Mutating a minibinder against a cyclic nucleotide-binding domain

The target is a cyclic nucleotide-binding domain-containing protein from Gammaproteobacteria.

Target sequence: MTLQELFEEYAALKQYRPGEIIFKAGEAGIEMYLIQSGEVEIHNGKNLIRTLKPGDLFGEMALIGNEPRSATAIAKTHCNLIPVDENRFLFLVRQNPYFSLYVMEILATRLRSHV

Starting binder sequence: SATKRLVRMLLRESYKMMIEYTKKRLEKDPGDEEARELYERYKELFEKVDAIKEITLEEIDKYFGLAKKYLPKNMPGNGRDFGISLHLN

Co-folded model of the target and the binder:
């Protein structure tokens, strides 16, 4: 079972059209998202910080003690997103050791690019 | 930072999971020296994870080295680029 198949088994999809705001900086949020299809732009104010593609995660700050969204996420194309709240995240970590490797590789890459 | 806090949470849960995995290997084969060494390493890491003042890339690389070395190769999604392959297809 691939990680994508695992996510699809345990989560309902959310769909967004090009240009739709997925969430705004400063909003409360309880879910992060995995991109199943499409591309998502992450903005800090007017600045484009990064463009994310299928398999990327975003909104992970919501999993850390109810922090408000640190950036605005906007669908660049039509997107299918898999929402993951804290309980689902912890369940996935405990059920599949490769989920932890997958998430950690994404986080490590982001930490390396902030030089 | 929020990213480093998420990394700490992920490390903590991952060490706990790896402790359980190596413990099960030892229950099946008490003479498994590799599993015993890894069990002791992850137990030590788990007990210290909250005491680390700053989570660094070195800590993350250490986790990768240990986790990739002994995760079961026959598990679905095993591989260095597992998540990346899903993203690109």
């Amino acid at each position: 079972m691939t990680l994508q198949e695992l996510f699809e088994e345990y989560a309902a999809l959310k769909q967004y059209r090009p240009g739709e705001i997925i969430f705004k900086a400063g909003e409360a949020g309880i879910e992060m998202y995995l991109i199943q299809s499409g591309e998502v732009e992450i903005h800090n104010g007017k600045n484009l910080i990064r463009t994310l593609k299928p398999g990327d995660l975003f909104g992970e700050m919501a999993l850390i003690g109810n922090e408000p969204r640190s950036a605005t996420a906007i669908a660049k194309t039509h997107c299918n997103l898999i929402p993951v709240d804290e309980n689902r995240f912890l369940f996935l970590v405990r059920q599949n050791p490769y989920f932890s490797l997958y998430v950690m590789e994404i986080l490590a890459t982001r930490l390396r690019s902030h030089v | 930072s929020a990213t480093k806090r998420l990394v700490r949470m992920l490390l903590r849960e991952s060490y706990k999971m790896m402790i359980e995995y190596t413990k099960k290997r030892l229950e099946k084969d008490p003479g498994d020296e590799e599993a015993r060494e890894l069990y002791e390493r992850y137990k030590e890491l788990f007990e210290k994870v909250d005491a680390i003042k700053e989570i660094t890339l070195e800590e993350i690389d250490k986790y990768f080295g240990l986790a990739k070395k002994y995760l079961p190769k026959n598990m679905p999604g095993n591989g260095r680029d597992f998540g990346i392959s899903l993203h690109l297809n």

All structures and effects here are computational, so each verdict comes from a prediction and not from an assay.

Problem: What is the expected effect of M17N on binding?

Solution: It is expected to enhance binding. Binder Asn17 keeps methionine's contact with target Pro97, and its amide adds a hydrogen bond to the target's Val93 backbone, which may explain the gain. The binder also shifts, trading a salt bridge to target Arg94 for one to Glu105. This variant becomes the reference, the design that later variants build on and are judged against until one beats it.

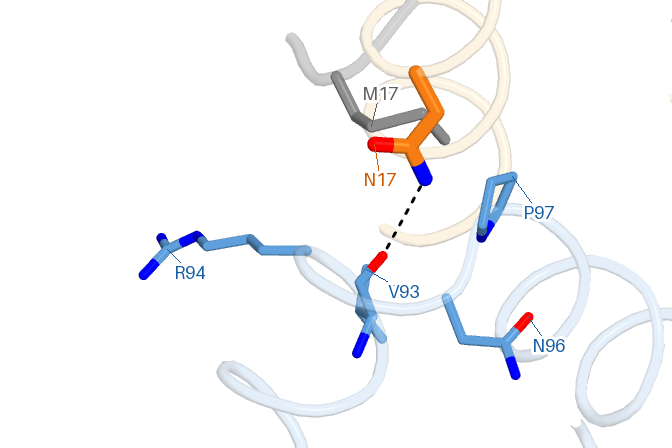
M17N, with the old side chain gray, the new one orange, and target Val93, Arg94 and Pro97 blue. The close-ups each come from a single predicted structure, whose polar contacts are dashed; the discussion ignores those that don't recur across predictions.

Problem: In brief, what is the predicted effect of S14F+F82I+S85N on binding?

Solution: Strongly positive. Binder Ser14 only grazes the target, whereas Phe14 lies against target Pro97, Leu101 and Met104. In the binder's loop, Ile82 settles against target Leu3 and Asn85 brushes target Tyr102. Covering a nonpolar patch with a ring plausibly helps, though this variant cannot apportion credit. All three mutations enter the reference.

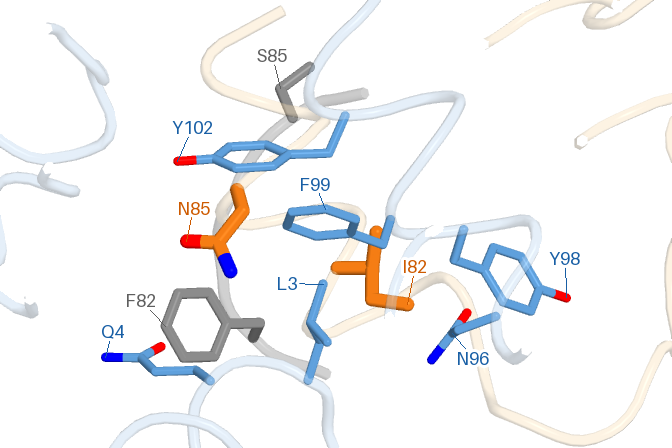
F82I+S85N near target Leu3, Tyr98 and Tyr102, with the old binder overlaid on the new pose.

Problem: Suppose L10E+E13S is introduced. What happens to binding?

Solution: It is predicted to weaken greatly. Binder Leu10, in helix 1, nestles among target Val93, Ser100, Val103 and Met104. Glutamate hydrogen-bonds to that serine but packs only against the methionine, and burying its charge is probably costly. Binder Ser13 also gives up most of the contact with target Val93.

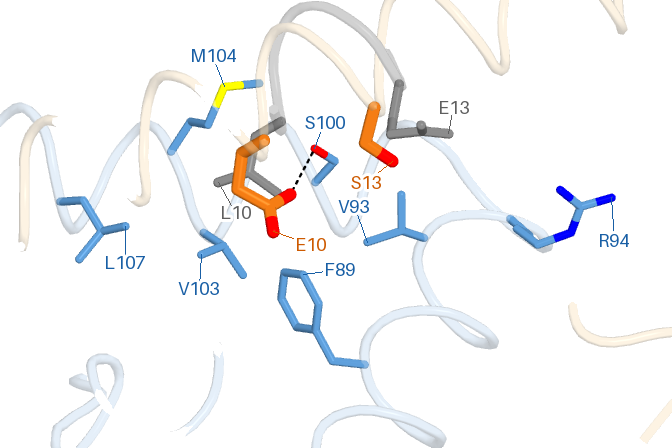
L10E+E13S beside target Val93, Ser100, Val103 and Met104.

Problem: Is T3V+D61S+I82M a neutral change for binding?

Solution: No, it is predicted to be detrimental. Binder Asp61, in helix 3, forms a salt bridge with target Arg112 that uncharged serine cannot, a plausible cause. Binder Val3 exchanges target Leu107 for Met61, while binder Met82 keeps the contact with target Leu3.

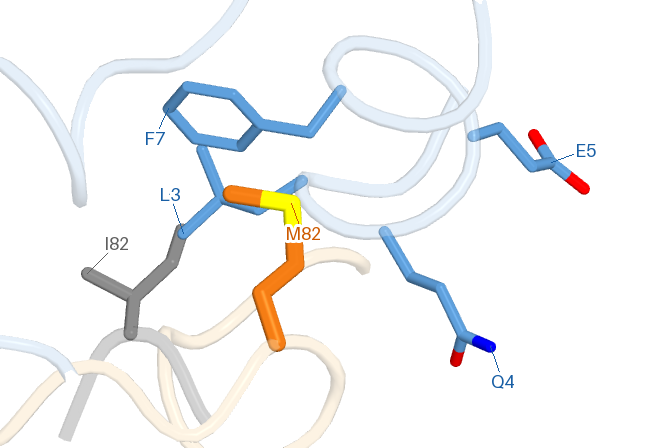
I82M near target Leu3, Gln4 and Phe7, with the old binder overlaid on the new pose.

Problem: Does the F14T variant bind more tightly than the reference?

Solution: No, less tightly, by prediction. Binder Thr14 only skims target Pro97, Leu101 and Met104, which phenylalanine covers. This single mutation supports the idea that the patch rewards a large hydrophobic side chain.

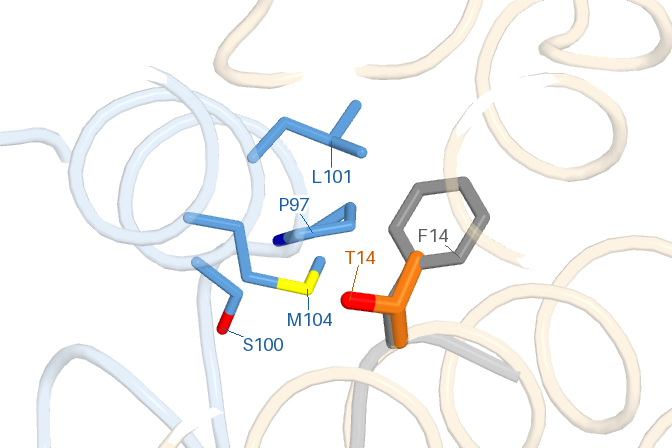
F14T facing target Pro97, Ser100, Leu101 and Met104.

Problem: For binding, is L10W+L86M an upgrade or a downgrade?

Solution: A large predicted downgrade. Binder Trp10 reaches target Met32, Leu63 and Phe89 but leaves Val93 and Ser100, while binder Met86 adds target Leu3 and Phe7. Nearby, binder Leu6 and Val7 lose target Phe89 and Met104, respectively, suggesting that the bulky ring crowds out its neighbors.

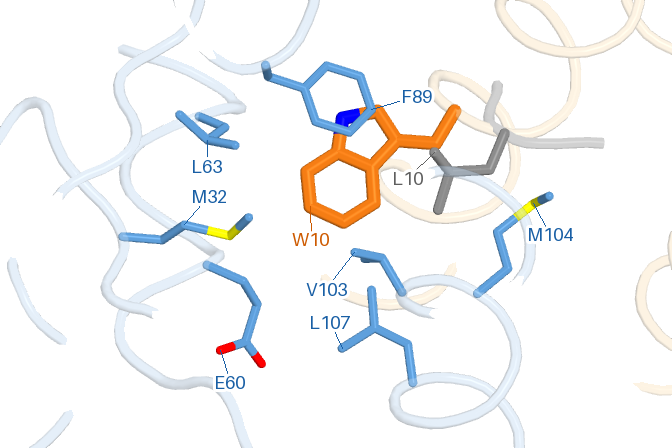
L10W among target Met32, Leu63, Phe89 and Met104.

Problem: What effect should we expect from L10Y+K68Y+N85M?

Solution: It is expected to diminish binding sharply. Binder Tyr10 leaves target Val93 and, like tryptophan, comes with lost contacts at binder Leu6 and Val7, so crowding is again plausible. Binder Tyr68 meets target Leu101 but replaces a salt bridge to target Glu105 with a hydrogen bond. Binder Met85 picks up target Phe7.

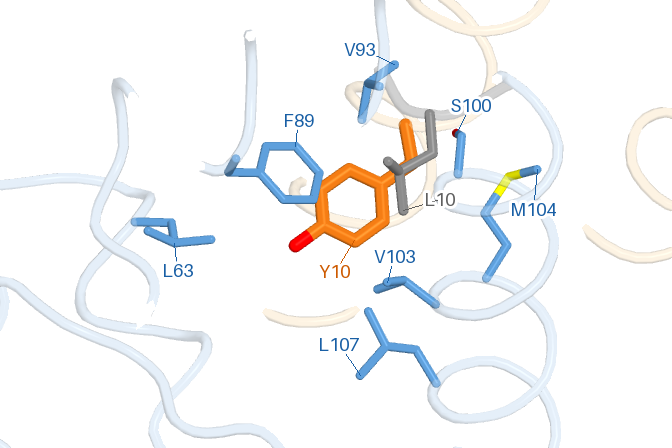
L10Y among target Phe89, Ser100, Val103 and Met104.

Problem: What is the predicted effect of N89Q on binding?

Solution: Neutral. Neither amide makes lasting contact with the target from the binder's last position, which probably explains the indifference. The reference keeps Asn89.

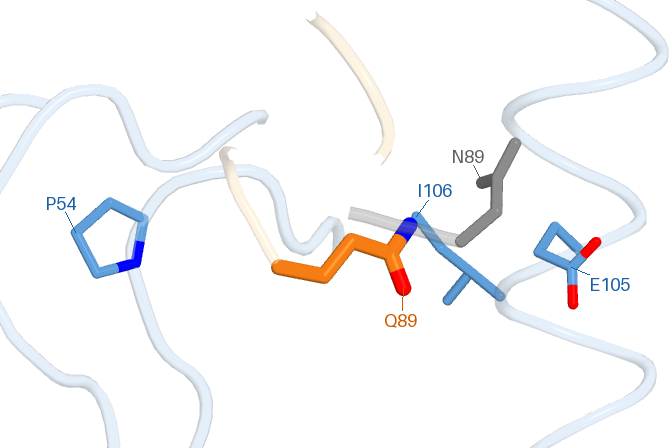
N89Q with target Pro54, Glu105 and Ile106, the old binder overlaid on the new pose.

Problem: Suppose the binder carries A2K+L10A+N78T. How does binding respond?

Solution: It is predicted to weaken greatly. Binder Ala10 reaches only target Met104, probably leaving the pocket underfilled, and binder Leu6 loses target Glu60, Phe89 and Leu107. Binder Lys2 makes only glancing contacts, while Thr78 rests more fully on target Tyr98.

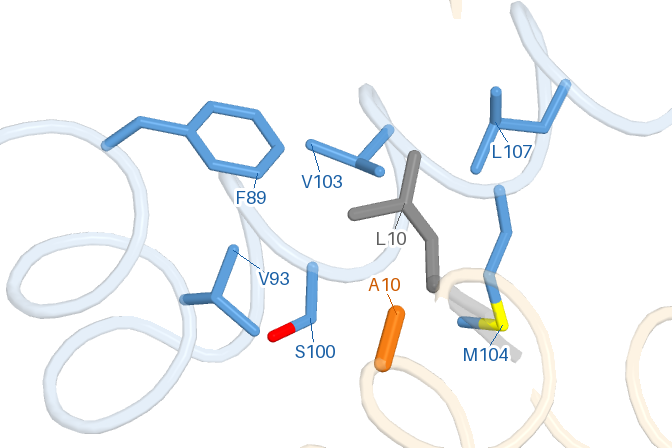
L10A facing target Val93, Ser100, Val103 and Met104.

Problem: Is L71Q+N89Q neutral as far as binding goes?

Solution: Yes, it is modelled as neutral. Polar Gln71 in the binder's loop loosens leucine's contact with target Leu101, and binder Gln89 stays unengaged. That loop contact seems dispensable, and the reference is unchanged.

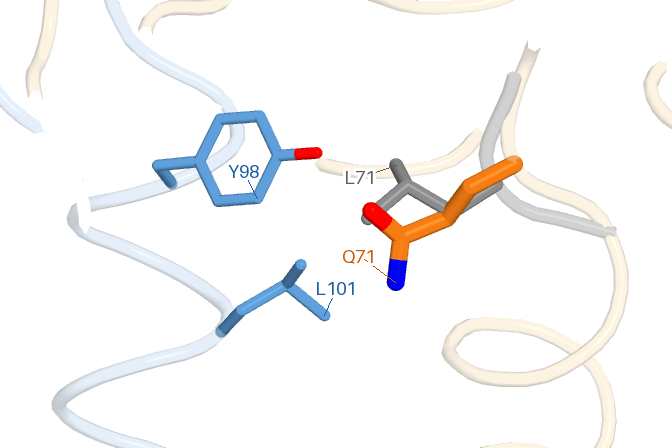
L71Q beside target Tyr98 and Leu101.

Problem: Does M9W+I84F bind more tightly than the reference?

Solution: Yes, it is predicted to bind more tightly. Binder Met9 only brushes target Phe89 and Val93, while tryptophan lies against both and Leu90. Binder Phe84 reaches target Phe7, where isoleucine has no lasting contact, and binder Glu13 regains its salt bridge to target Arg94. Either ring may help by covering nonpolar surface. Both join the reference.

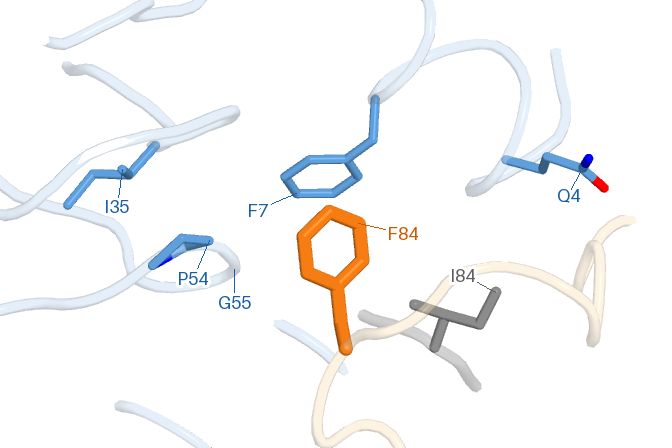
I84F near target Gln4, Phe7 and Ile35.

Problem: Is T3V an upgrade or a downgrade for binding?

Solution: Neither; the prediction is a sideways move, and the reference keeps Thr3. With a methyl in place of the hydroxyl, this binder residue holds target Leu111 and trades Leu107 for Met61, apparently an even exchange.

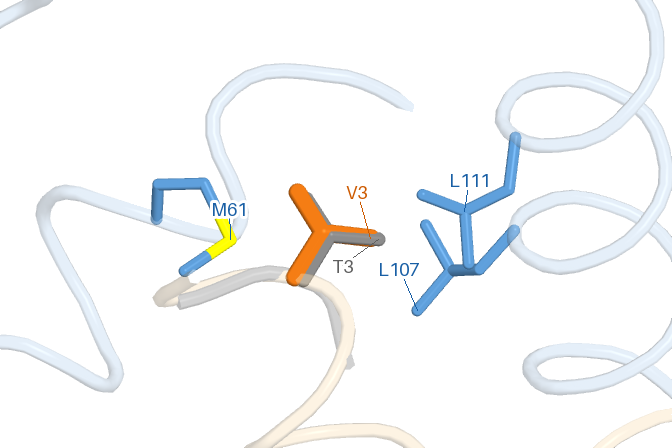
T3V beside target Met61, Leu107 and Leu111.

Problem: What is the expected effect of F64W+I82G?

Solution: It is expected to diminish binding. In binder helix 3, the larger Trp64 gains target Ala108 but loses Leu101, and binder Phe14 loses target Met104. Binder position 82 has no stable contact before or after, although glycine could loosen the loop. Either mutation may be responsible.

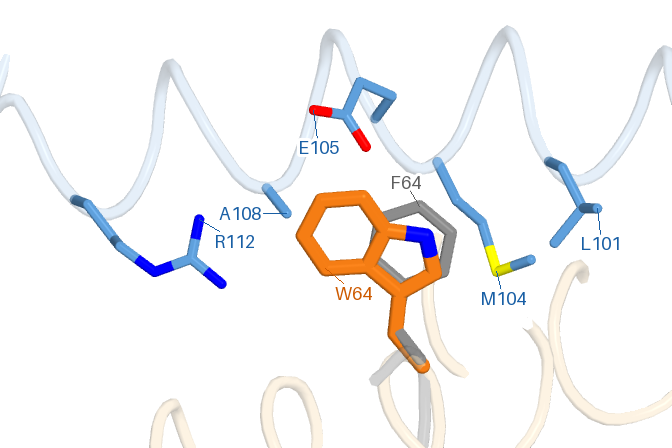
F64W against target Leu101, Met104, Glu105 and Ala108.

Problem: How is A67I predicted to affect binding?

Solution: Negatively. Binder Ile67 engages target Leu101 more than alanine does, but the binder loses contacts from Val7 to target Met104, Lys68 to target Glu105, and Leu71 to target Tyr98. The branched side chain may disturb how helix 3 sits.

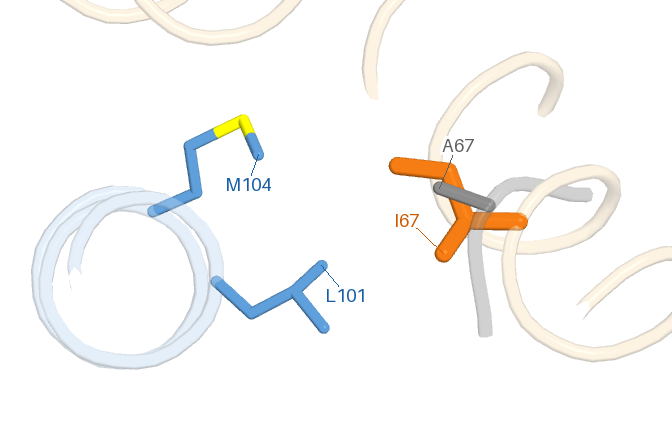
A67I beside target Leu101 and Met104.

Problem: Suppose L11S+E13Y+A67V is introduced. What happens to binding?

Solution: It is predicted to become much weaker. Binder Ser11 nearly lets go of target Met104, and binder Tyr13 gains target Leu90 but forfeits the salt bridge to Arg94. Binder Val67, like isoleucine, adds bulk against target Leu101. All three could contribute.

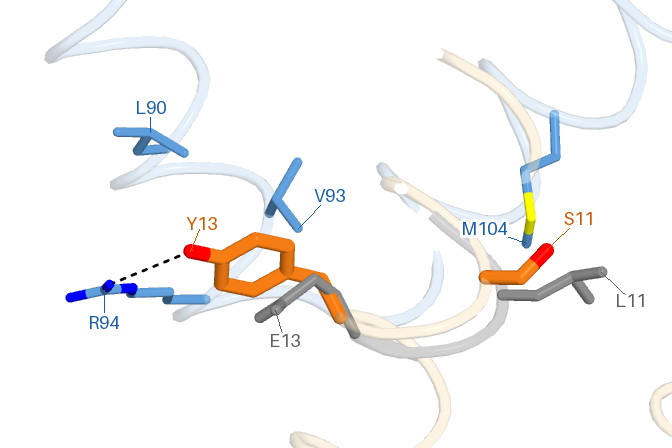
L11S+E13Y near target Leu90, Val93, Arg94 and Met104.

Problem: Is L6A+F84L a neutral change?

Solution: No, it is predicted to be highly detrimental. Binder Leu6 spans target Glu60, Met61, Ile64, Phe89 and Leu107, of which alanine retains only Met61 and Ile64. Binder Leu84 contacts target Leu3 and Tyr102 instead of Phe7. Lost hydrophobic packing at either site could explain the drop.

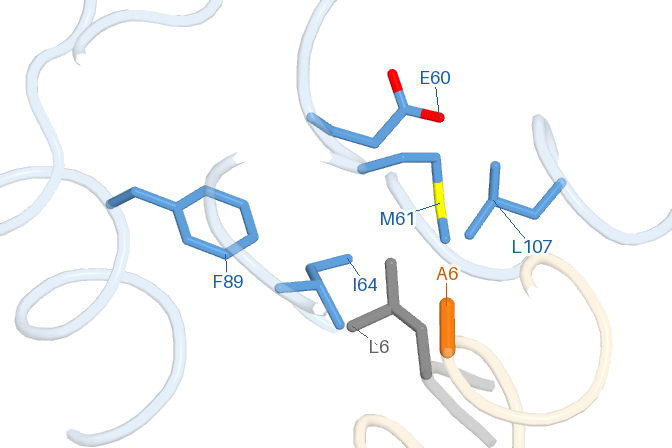
L6A facing target Glu60, Met61, Ile64, Phe89 and Leu107.

Problem: Does T3V+F64Y bind more tightly than the reference?

Solution: No, about as tightly, by prediction. Binder Tyr64 preserves phenylalanine's contacts with target Leu101, Met104 and Glu105 and adds a hydrogen bond to the last, which may merely replace one to water. Binder Val3 adds target Met61. Neither mutation is kept.

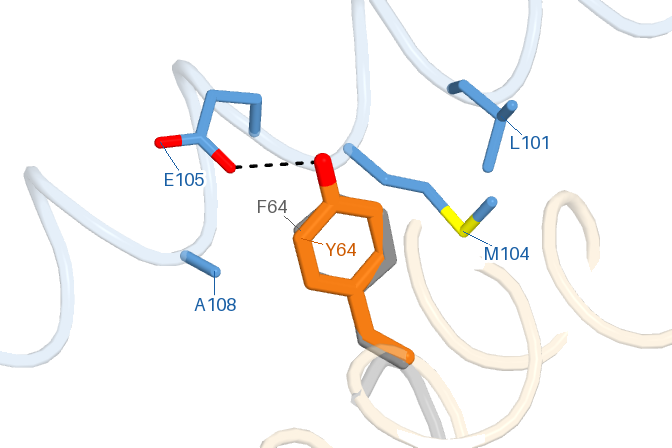
F64Y against target Leu101, Met104 and Glu105.

Problem: For binding, is L10I+N17L+G79S an upgrade or a downgrade?

Solution: A predicted downgrade. Binder Ile10 gains target Phe89 but loses Val93 and Val103, so shape may matter even at equal size. Binder Leu17 cannot make asparagine's hydrogen bond to the target backbone, and binder Ser79 only grazes target Tyr98. The whole binder also shifts, further blurring the cause.

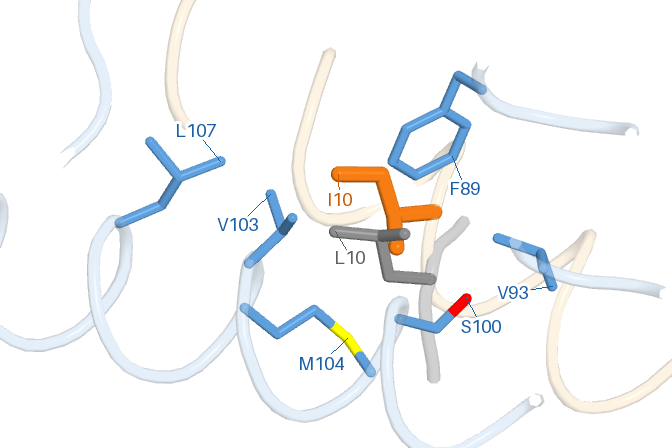
L10I among target Phe89, Val93, Val103 and Met104.

The best design overall carries M9W+S14F+M17N+F82I+I84F+S85N. It is predicted to bind far better than the start, with a confidently modelled interface.

Final binder sequence: SATKRLVRWLLREFYKNMIEYTKKRLEKDPGDEEARELYERYKELFEKVDAIKEITLEEIDKYFGLAKKYLPKNMPGNGRDIGFNLHLN

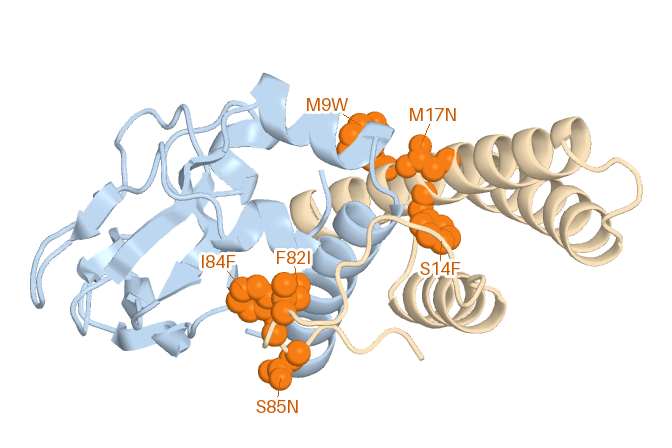
The final complex, with the target pale blue, the binder pale orange, and side chains that differ from the start as orange spheres.

The predictions favor a binder whose helix 1 presents a closely fitted hydrophobic face: Leu6 against target Ile64, Phe89 and Leu107, Leu10 between target Val93 and Met104, Leu11 on target Met104, and Phe14 over target Pro97 and Leu101. Phe14 has direct support from a single mutation. Every variant replacing binder Leu10 fares worse, whether the substitute is charged, smaller, aromatic or differently branched, though each carries other mutations too. The binder's aromatic Trp9 and Phe84 are favored as a pair.

Around that face, the predictions favor binder Asn17 bonding to the target's Val93 backbone and a phenylalanine-sized ring at binder position 64. More tentatively, they favor salt bridges from binder Glu13, Asp61 and Lys68 to target Arg94, Arg112 and Glu105, respectively. Binder positions 3, 71 and 89 tolerate the mutations tried. What to avoid in the binder, by these predictions, is shrinking the hydrophobic anchors, replacing Leu10, or putting a branched side chain in place of the small Ala67.